# A nanobody against a Streptomyces metallo-hydrolase

An arginine on one strand of the target, a Streptomyces MBL fold metallo-hydrolase, meets several residues of the starting nanobody. All structures and binding effects here come from computer models, not measurements.

Target sequence: MAGVRPARGTRRRPRPRQAQHARRRVPSPRVPSRRPLRIGPFTVGTRLLPHFVPNAGLRISTPDAVLVYTGDTGPSEDIPRLAEGADLFLSEATYVHRVPSPGDAPYLLTARLAGEYARQAGAARLLLTHLWPGTDTGAALEAAGEAFAGSLDIAAPDLVVDL

Starting nanobody: EVQLVESGGGLVQAGGSLRLSCAASGRTISTYDLGWFRQAPGKERTFVARIYSKDGSTYYADSVKGRFTISRDNAKNTVYLQMNSLKPEDTAIYYCAALDGAEVLSIKYYWGQGTQVTVSS

Backbone model:
Amino acid sequence: MAGVRPARGTRRRPRPRQAQHARRRVPSPRVPSRRPLRIGPFTVGTRLLPHFVPNAGLRISTPDAVLVYTGDTGPSEDIPRLAEGADLFLSEATYVHRVPSPGDAPYLLTARLAGEYARQAGAARLLLTHLWPGTDTGAALEAAGEAFAGSLDIAAPDLVVDL
Amino acid sequence: EVQLVESGGGLVQAGGSLRLSCAASGRTISTYDLGWFRQAPGKERTFVARIYSKDGSTYYADSVKGRFTISRDNAKNTVYLQMNSLKPEDTAIYYCAALDGAEVLSIKYYWGQGTQVTVSS
Repeated sequence: MAGVRPARGTRRRPRPRQAQHARRRVPSPRVPSRRPLRIGPFTVGTRLLPHFVPNAGLRISTPDAVLVYTGDTGPSEDIPRLAEGADLFLSEATYVHRVPSPGDAPYLLTARLAGEYARQAGAARLLLTHLWPGTDTGAALEAAGEAFAGSLDIAAPDLVVDL
Repeated sequence: EVQLVESGGGLVQAGGSLRLSCAASGRTISTYDLGWFRQAPGKERTFVARIYSKDGSTYYADSVKGRFTISRDNAKNTVYLQMNSLKPEDTAIYYCAALDGAEVLSIKYYWGQGTQVTVSS
């Protein structure tokens, strides 16, 4: 679900006229605590995470497993909170160690930081996705694995995870 | 195939302690990530604690941090949960679980049968 950044449609916010740039006026970032949705056997929770166009990370639960997907995001302390105890944590990892552009750094992750978040969350498994084309996937796995002790791999188009 | 059998549950007063054991057979557990989960009546099973096979590091759910300790004894093929300062909210069936640390694309746990822990006030 990592949509193209300009995608979401064009962008505009619905018109609550109010209040304004809540993100800029809020003294500290808060992840909204919303009542989880039930969709068949799934319970779905969400948290807003930082990206060029704000994105919702997902926490999906069944009686047998907890899966978390960050979507496209930059660094946020809400990521390990969202992923707490997840059996599978699917995290974007656009770069390996460093986001080259300072202007992009608040909105993208590295494999190393994704591994650190997986460690902080106590996730069972980490899958990295959203790697920049041409990225050395071995280096990404090594960087994440320095922080995270569980098993990890790179997500692929035909990947099947046995739950 | 790994088979897991929990023991050590029972009735205890609030503030008390219990130690759960989970004996594994069929395979050695040294390469498995091990965990404890619990299920209160009418609720979903939730994560309690995990110990990773790679480096032995541990992680705990916030509700049990500082009170519960997971450990493993590979020579006895056993994982433990030491539960201190028990609260009525800890009342649940406790399940031991093992996840093969070498199987990256599987989150299919081997589960024990569960052991009841009841904490009275």

Numbering is sequential along each chain, not by an antibody scheme. Changed residues are the binder's, and the partners they touch are the target's. Each design modifies the running best, initially the starting nanobody.

## CDR3 and its neighbors

Problem 1. Leu105 rests against the target's Leu159 and pairs backbones with Asp162. Should I expect L105M to boost binding?

Solution. No, expect a steep decline, with no reliable model of the complex. Both side chains are hydrophobic, and the contacts do not explain the loss.

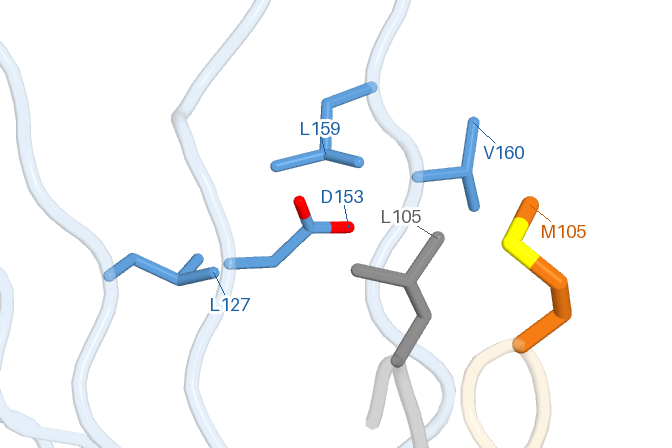
L105M overlaid on the earlier pose near Leu127, Asp153 and Leu159, with the old side chain gray, the new one orange and target residues blue. These views use one predicted model apiece and draw its polar contacts as dashes; the text follows the consensus of the predictions, so the two can differ.

Problem 2. The backbone of Ser106 hydrogen-bonds to Arg125, the target's strand arginine. Could you tell me whether S106V improves predicted affinity?

Solution. Yes, predicted affinity improves, and S106V is carried forward. Valine only grazes Asp162, while both that hydrogen bond and the salt bridge from binder Arg50 to Asp87 disappear. The contacts leave the gain unexplained.

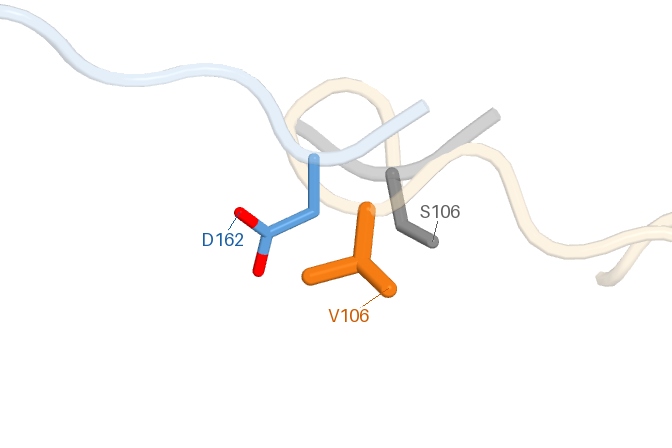
S106V beside the target's Asp162.

Problem 3. Lys54 bonds to the Gly145 backbone and touches Ala149, Asp55 grazes Ala149, and Leu105 meets Leu159 and Asp162. Where does K54S, D55L, L105V land relative to the running best?

Solution. Far below it in the prediction, without a dependable placement. Shorter side chains at 54 and 105 may miss their partners, but no change is isolated.

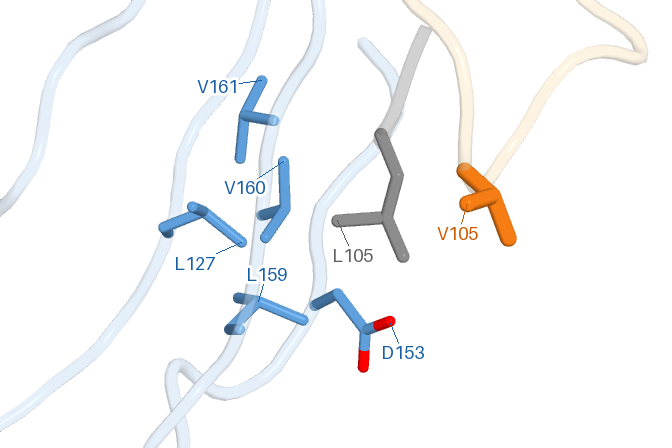
L105V overlaid on the earlier pose near Leu127, Leu159 and Val161.

Problem 4. Lys54 reaches Gly145 and Ala149, Val106 brushes Asp162, and Tyr109 hydrogen-bonds to Asp87. Should I expect K54R, V106M, Y109F to boost binding?

Solution. No, expect a large decline, with the docking uncertain. Phenylalanine lacks the hydroxyl suited to Asp87, one possible cause among the three changes.

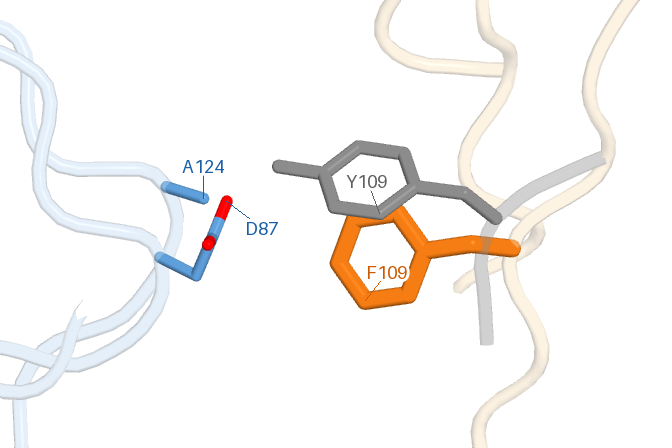
Y109F overlaid on the earlier pose near Asp87 and Ala124.

Problem 5. Asp55 brushes Ala149, Leu105 meets Leu159 and Asp162, and Tyr109 bonds to Asp87. Does D55S, L105Q, Y109W improve predicted affinity?

Solution. No, predicted affinity drops sharply, and no trustworthy complex emerges. Polar glutamine may suit Leu159 poorly, or tryptophan may fail to reproduce tyrosine's bond.

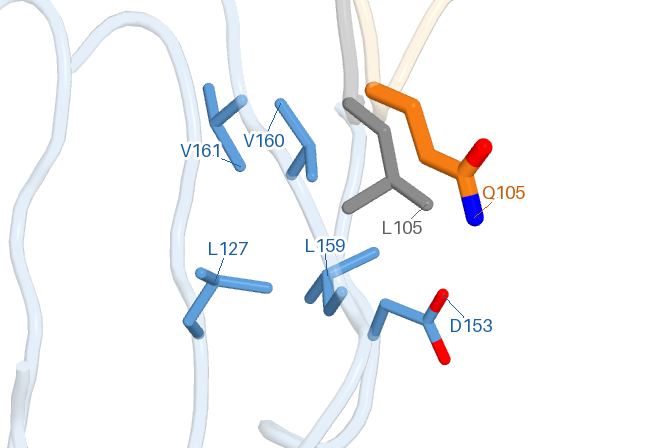
L105Q near Leu127, Asp153 and Leu159.

Problem 6. Ile107 nestles among Asp87, Leu88, Arg125, Val161 and Leu163, and pairs backbones with Asp162. Where does I107V land?

Solution. Far below the running best in the model, with no convincing placement. Valine is just one carbon smaller, suggesting that this largely hydrophobic patch needs to be snugly filled.

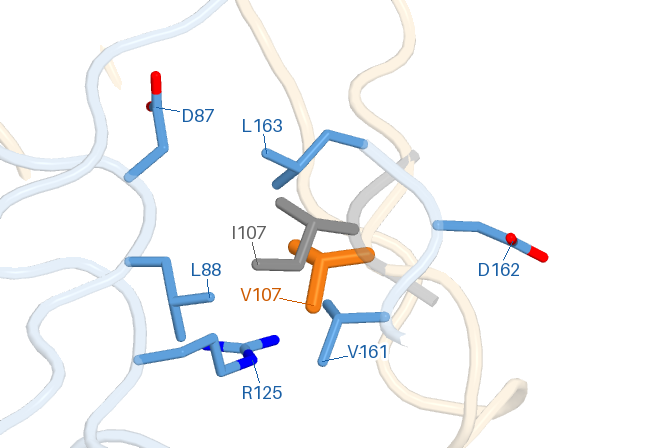
I107V overlaid on the earlier pose near Leu88, Arg125, Val161 and Leu163.

## CDR2 and the target's loops

Problem 7. Tyr52 bonds to the backbones of Gly122 and Ala123 and covers Phe148, Ala149 and Gly150. Tyr59 lies against Ala121 and Gly122, and Tyr109 bonds to Asp87. Should I expect Y52G, Y59L, Y109F to boost binding?

Solution. No, expect a steep decline and an unresolved binding mode. Removing the whole side chain at 52 plausibly hurts, though the other changes may share responsibility.

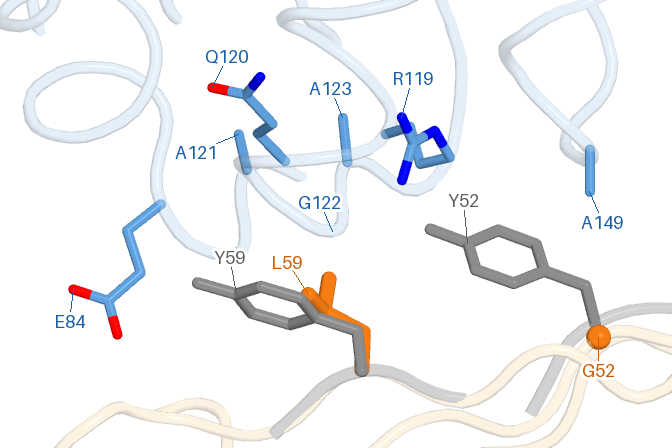
Y52G and Y59L overlaid on the earlier pose near Ala121, Gly122, Ala123 and Ala149.

Problem 8. Tyr59 touches Ala121 and Gly122, Ala102 grazes Ser151, and the backbone of Glu103 bonds to Arg125. Does Y59H, A102S, E103G improve predicted affinity?

Solution. Yes, predicted affinity improves, and all three changes are kept. His59 retains tyrosine's contacts and adds hydrogen bonds to Glu84 and the Ala121 backbone. Ser102 has no lasting partner, and Gly103 only brushes Arg125. The new bonds or glycine's flexibility could help, but neither is isolated.

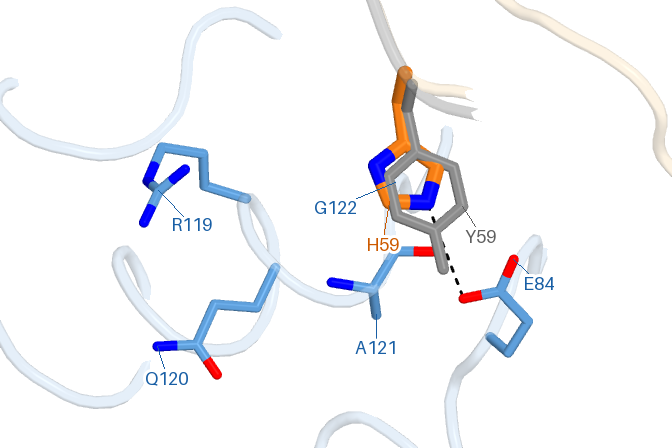
Y59H near Glu84, Ala121 and Gly122.

Problem 9. Tyr52 spans two target loops, bonding to Gly122 and Ala123 while covering Phe148 through Gly150. Where does Y52K land?

Solution. Far below the running best, the model predicts, and it cannot be placed reliably. A flexible, charged chain probably cannot replace a flat ring and hydroxyl on this uncharged surface.

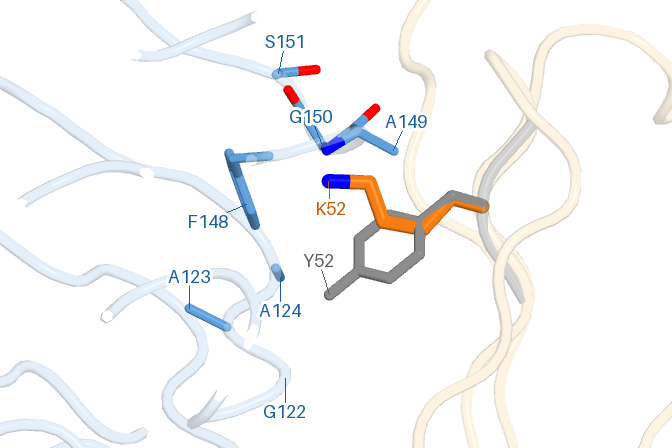
Y52K overlaid on the earlier pose near Gly122, Ala123 and Phe148.

Problem 10. Asp33 in CDR1 grazes Gly150, Gly103 brushes Arg125, and Tyr109 bonds to Asp87. Should I expect D33M, G103A, Y109A to boost binding?

Solution. No, expect a large decline, without a credible complex. Every design replacing Tyr109 so far fares badly, suggesting that its bond matters, but each carries other changes too.

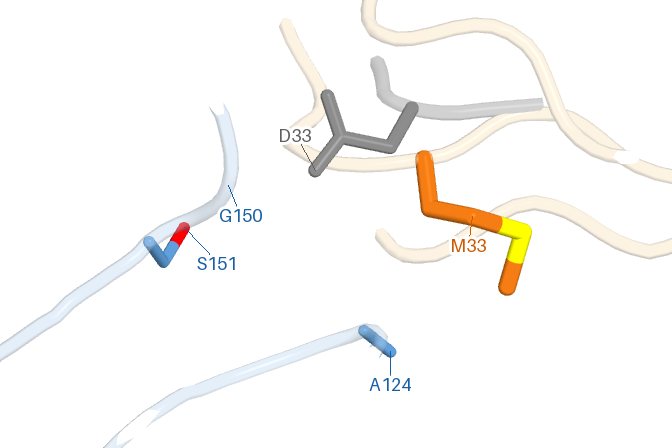
D33M overlaid on the earlier pose near Ala124, Gly150 and Ser151.

Problem 11. His59 bonds to Glu84 and Ala121, the backbone of Gly101 bonds to Ser151, and Leu105 touches Leu159. Does H59Y, G101T, L105I improve predicted affinity?

Solution. No, predicted affinity drops sharply, and the binder shifts position. Tyr59 keeps the Ala121 bond and touches Glu84 without bonding. Ile105 holds Leu159 and adds a backbone bond to Arg125. Thr101 loses Ser151, perhaps because the loop needs glycine's freedom there.

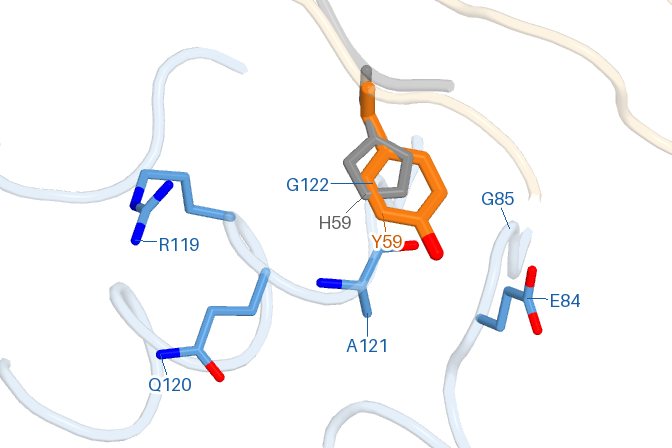
H59Y near Glu84, Gln120, Ala121 and Gly122.

Problem 12. Ser53 has no persistent target partner. Where does S53A land?

Solution. On par with the running best in the prediction, so it is not adopted. Alanine also makes no lasting contact, which may explain the tolerance, although binder Gly101 loses its bond to Ser151.

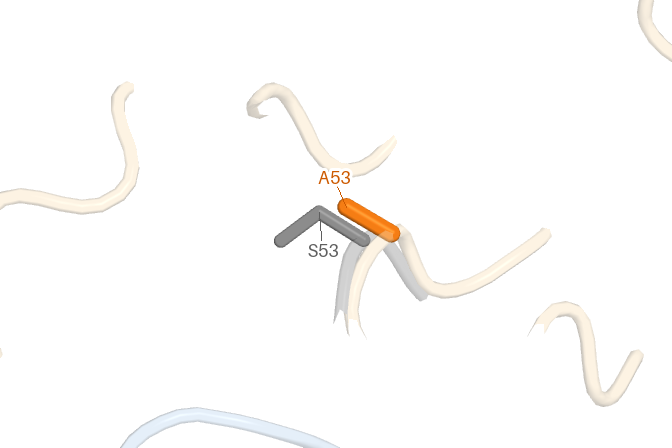
S53A, with no target residue close enough to draw.

## Across CDR2 and CDR3

Problem 13. Asp55 grazes Ala149, Gly101 bonds to Ser151, and Val106 brushes Asp162. Should I expect D55G, G101T, V106R to boost binding?

Solution. No, expect a steep decline. Arg106 gains a salt bridge with Asp162 and a backbone bond to Arg125, but Gly55 and Thr101 lose contact. Threonine at 101 is again a suspect. Since the Ser151 bond also vanishes harmlessly with S53A, loop shape may matter more than that bond.

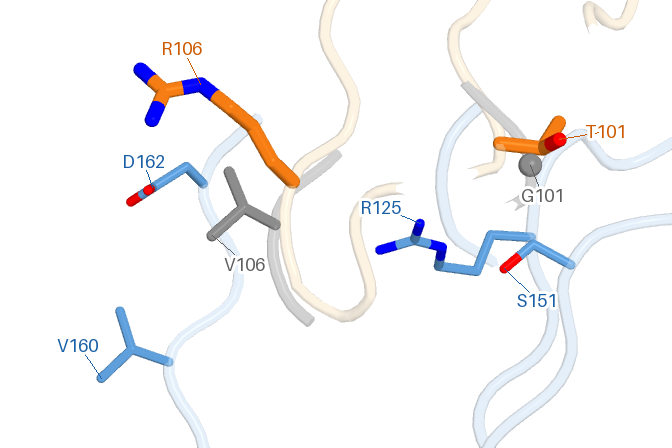
V106R and G101T near Arg125, Ser151 and Asp162.

Problem 14. Arg50 bonds to the Gly122 backbone and touches Ala124, His59 bonds to Glu84 and Ala121, and Leu105 meets Leu159. Does R50P, H59Y, L105I improve predicted affinity?

Solution. No, predicted affinity drops heavily, with the docking unsettled. Proline cannot supply arginine's bond and may distort the binder's backbone. However, the other two changes also appear in the poorly faring design 11.

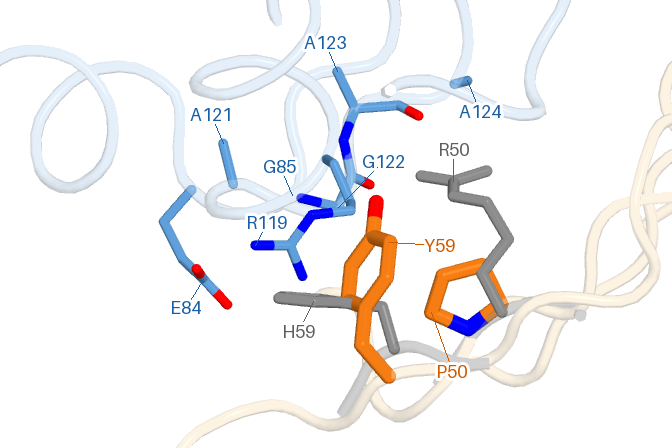
H59Y and R50P overlaid on the earlier pose near Glu84, Gly122 and Ala124.

Problem 15. Val104 lightly touches Arg125. Where does V104Y land?

Solution. Below the running best, by a plain predicted margin. Tyr104 gains a backbone bond to Arg125, so the contacts do not explain the decline. The ring may be too bulky for this loop.

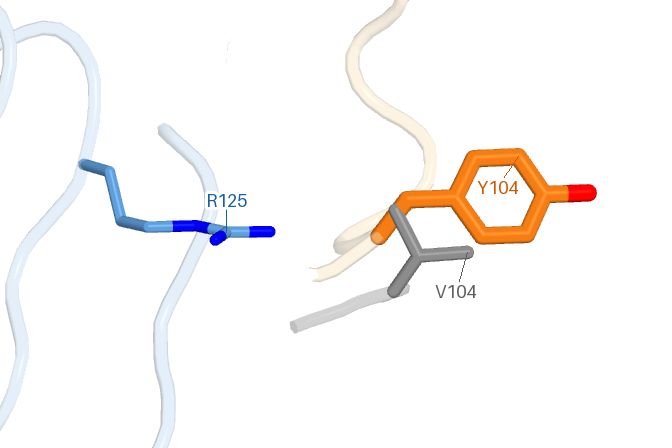
V104Y beside Arg125.

Problem 16. Ser53 has no regular partner, His59 bonds to Glu84 and Ala121, and Leu105 touches Leu159. Should I expect S53A, H59V, L105M to boost binding?

Solution. Yes, a boost is likely, and all three changes are kept. Ala53 remains out of contact, Val59 rests on Gly122, and Met105 touches Leu159 while pairing backbones with Asp162. Histidine's bonds vanish, as do those from binder Tyr52 to Gly122 and Lys54 to Gly145. The restored backbone pairing may compensate. L105M alone fares badly in design 1, so its effect appears to depend on the surrounding sequence.

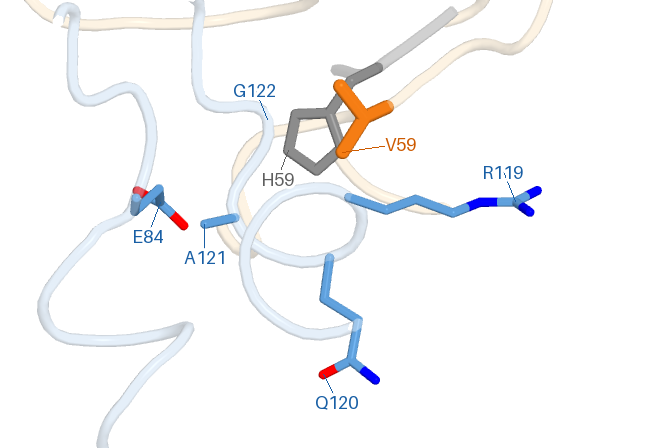
H59V near Glu84, Ala121 and Gly122.

Problem 17. Val59 sits against Gly122. Does V59E improve predicted affinity?

Solution. No, predicted affinity drops sharply, leaving no reliable complex. A negative charge probably fits poorly beside backbone carbonyls and the target's Glu84.

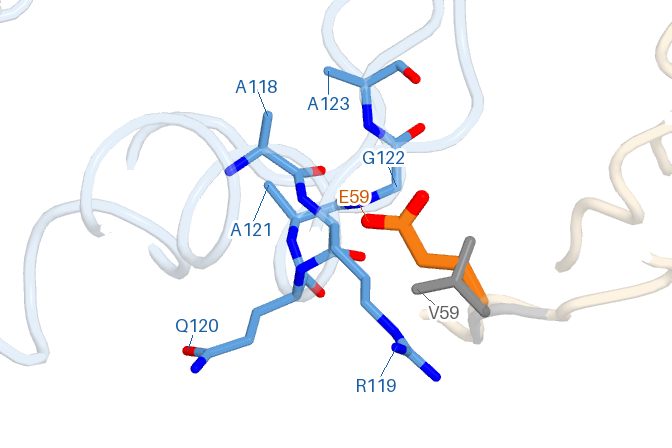
V59E overlaid on the earlier pose near Gln120, Ala121 and Gly122.

## What this target wants

Design 16 is the overall best, carrying S53A, Y59V, A102S, E103G, L105M and S106V. It is predicted to bind far better than the start, with a confidently modelled interface.

Final nanobody: EVQLVESGGGLVQAGGSLRLSCAASGRTISTYDLGWFRQAPGKERTFVARIYAKDGSTVYADSVKGRFTISRDNAKNTVYLQMNSLKPEDTAIYYCAALDGSGVMVIKYYWGQGTQVTVSS

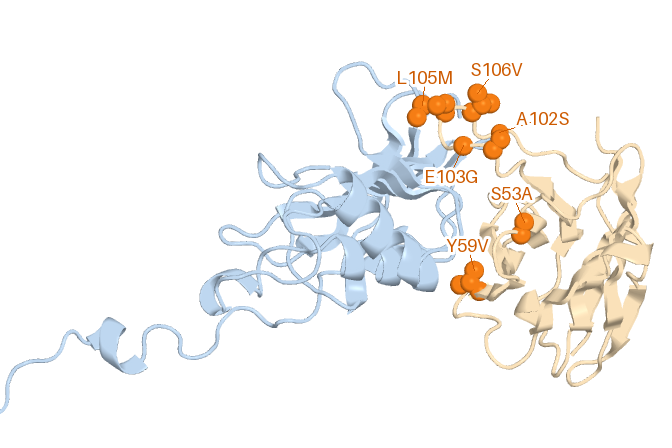
The final complex, with the target pale blue, the binder pale orange and side chains differing from the start as orange spheres.

The predictions favor a binder that surrounds the target's Arg125, with a salt bridge from Asp33, contact from Leu99 and Val104, and backbone bonds from Asp100 and Gly103. They favor isoleucine at 107 against Leu88, Val161 and Leu163, and, depending on context, leucine or methionine at 105 against Leu159, with backbones paired at Asp162. Tyr52 supplies a ring and hydroxyl across the target's loops, while uncharged valine or histidine suits 59. Binder Arg50, Gly101 and Tyr109 look worth keeping, though none is tested alone.

The predictions argue against shortening Ile107, putting lysine at 52 or glutamate at 59, and enlarging Val104 to tyrosine. They also caution against chasing extra hydrogen bonds or salt bridges, since designs here can gain them and still decline.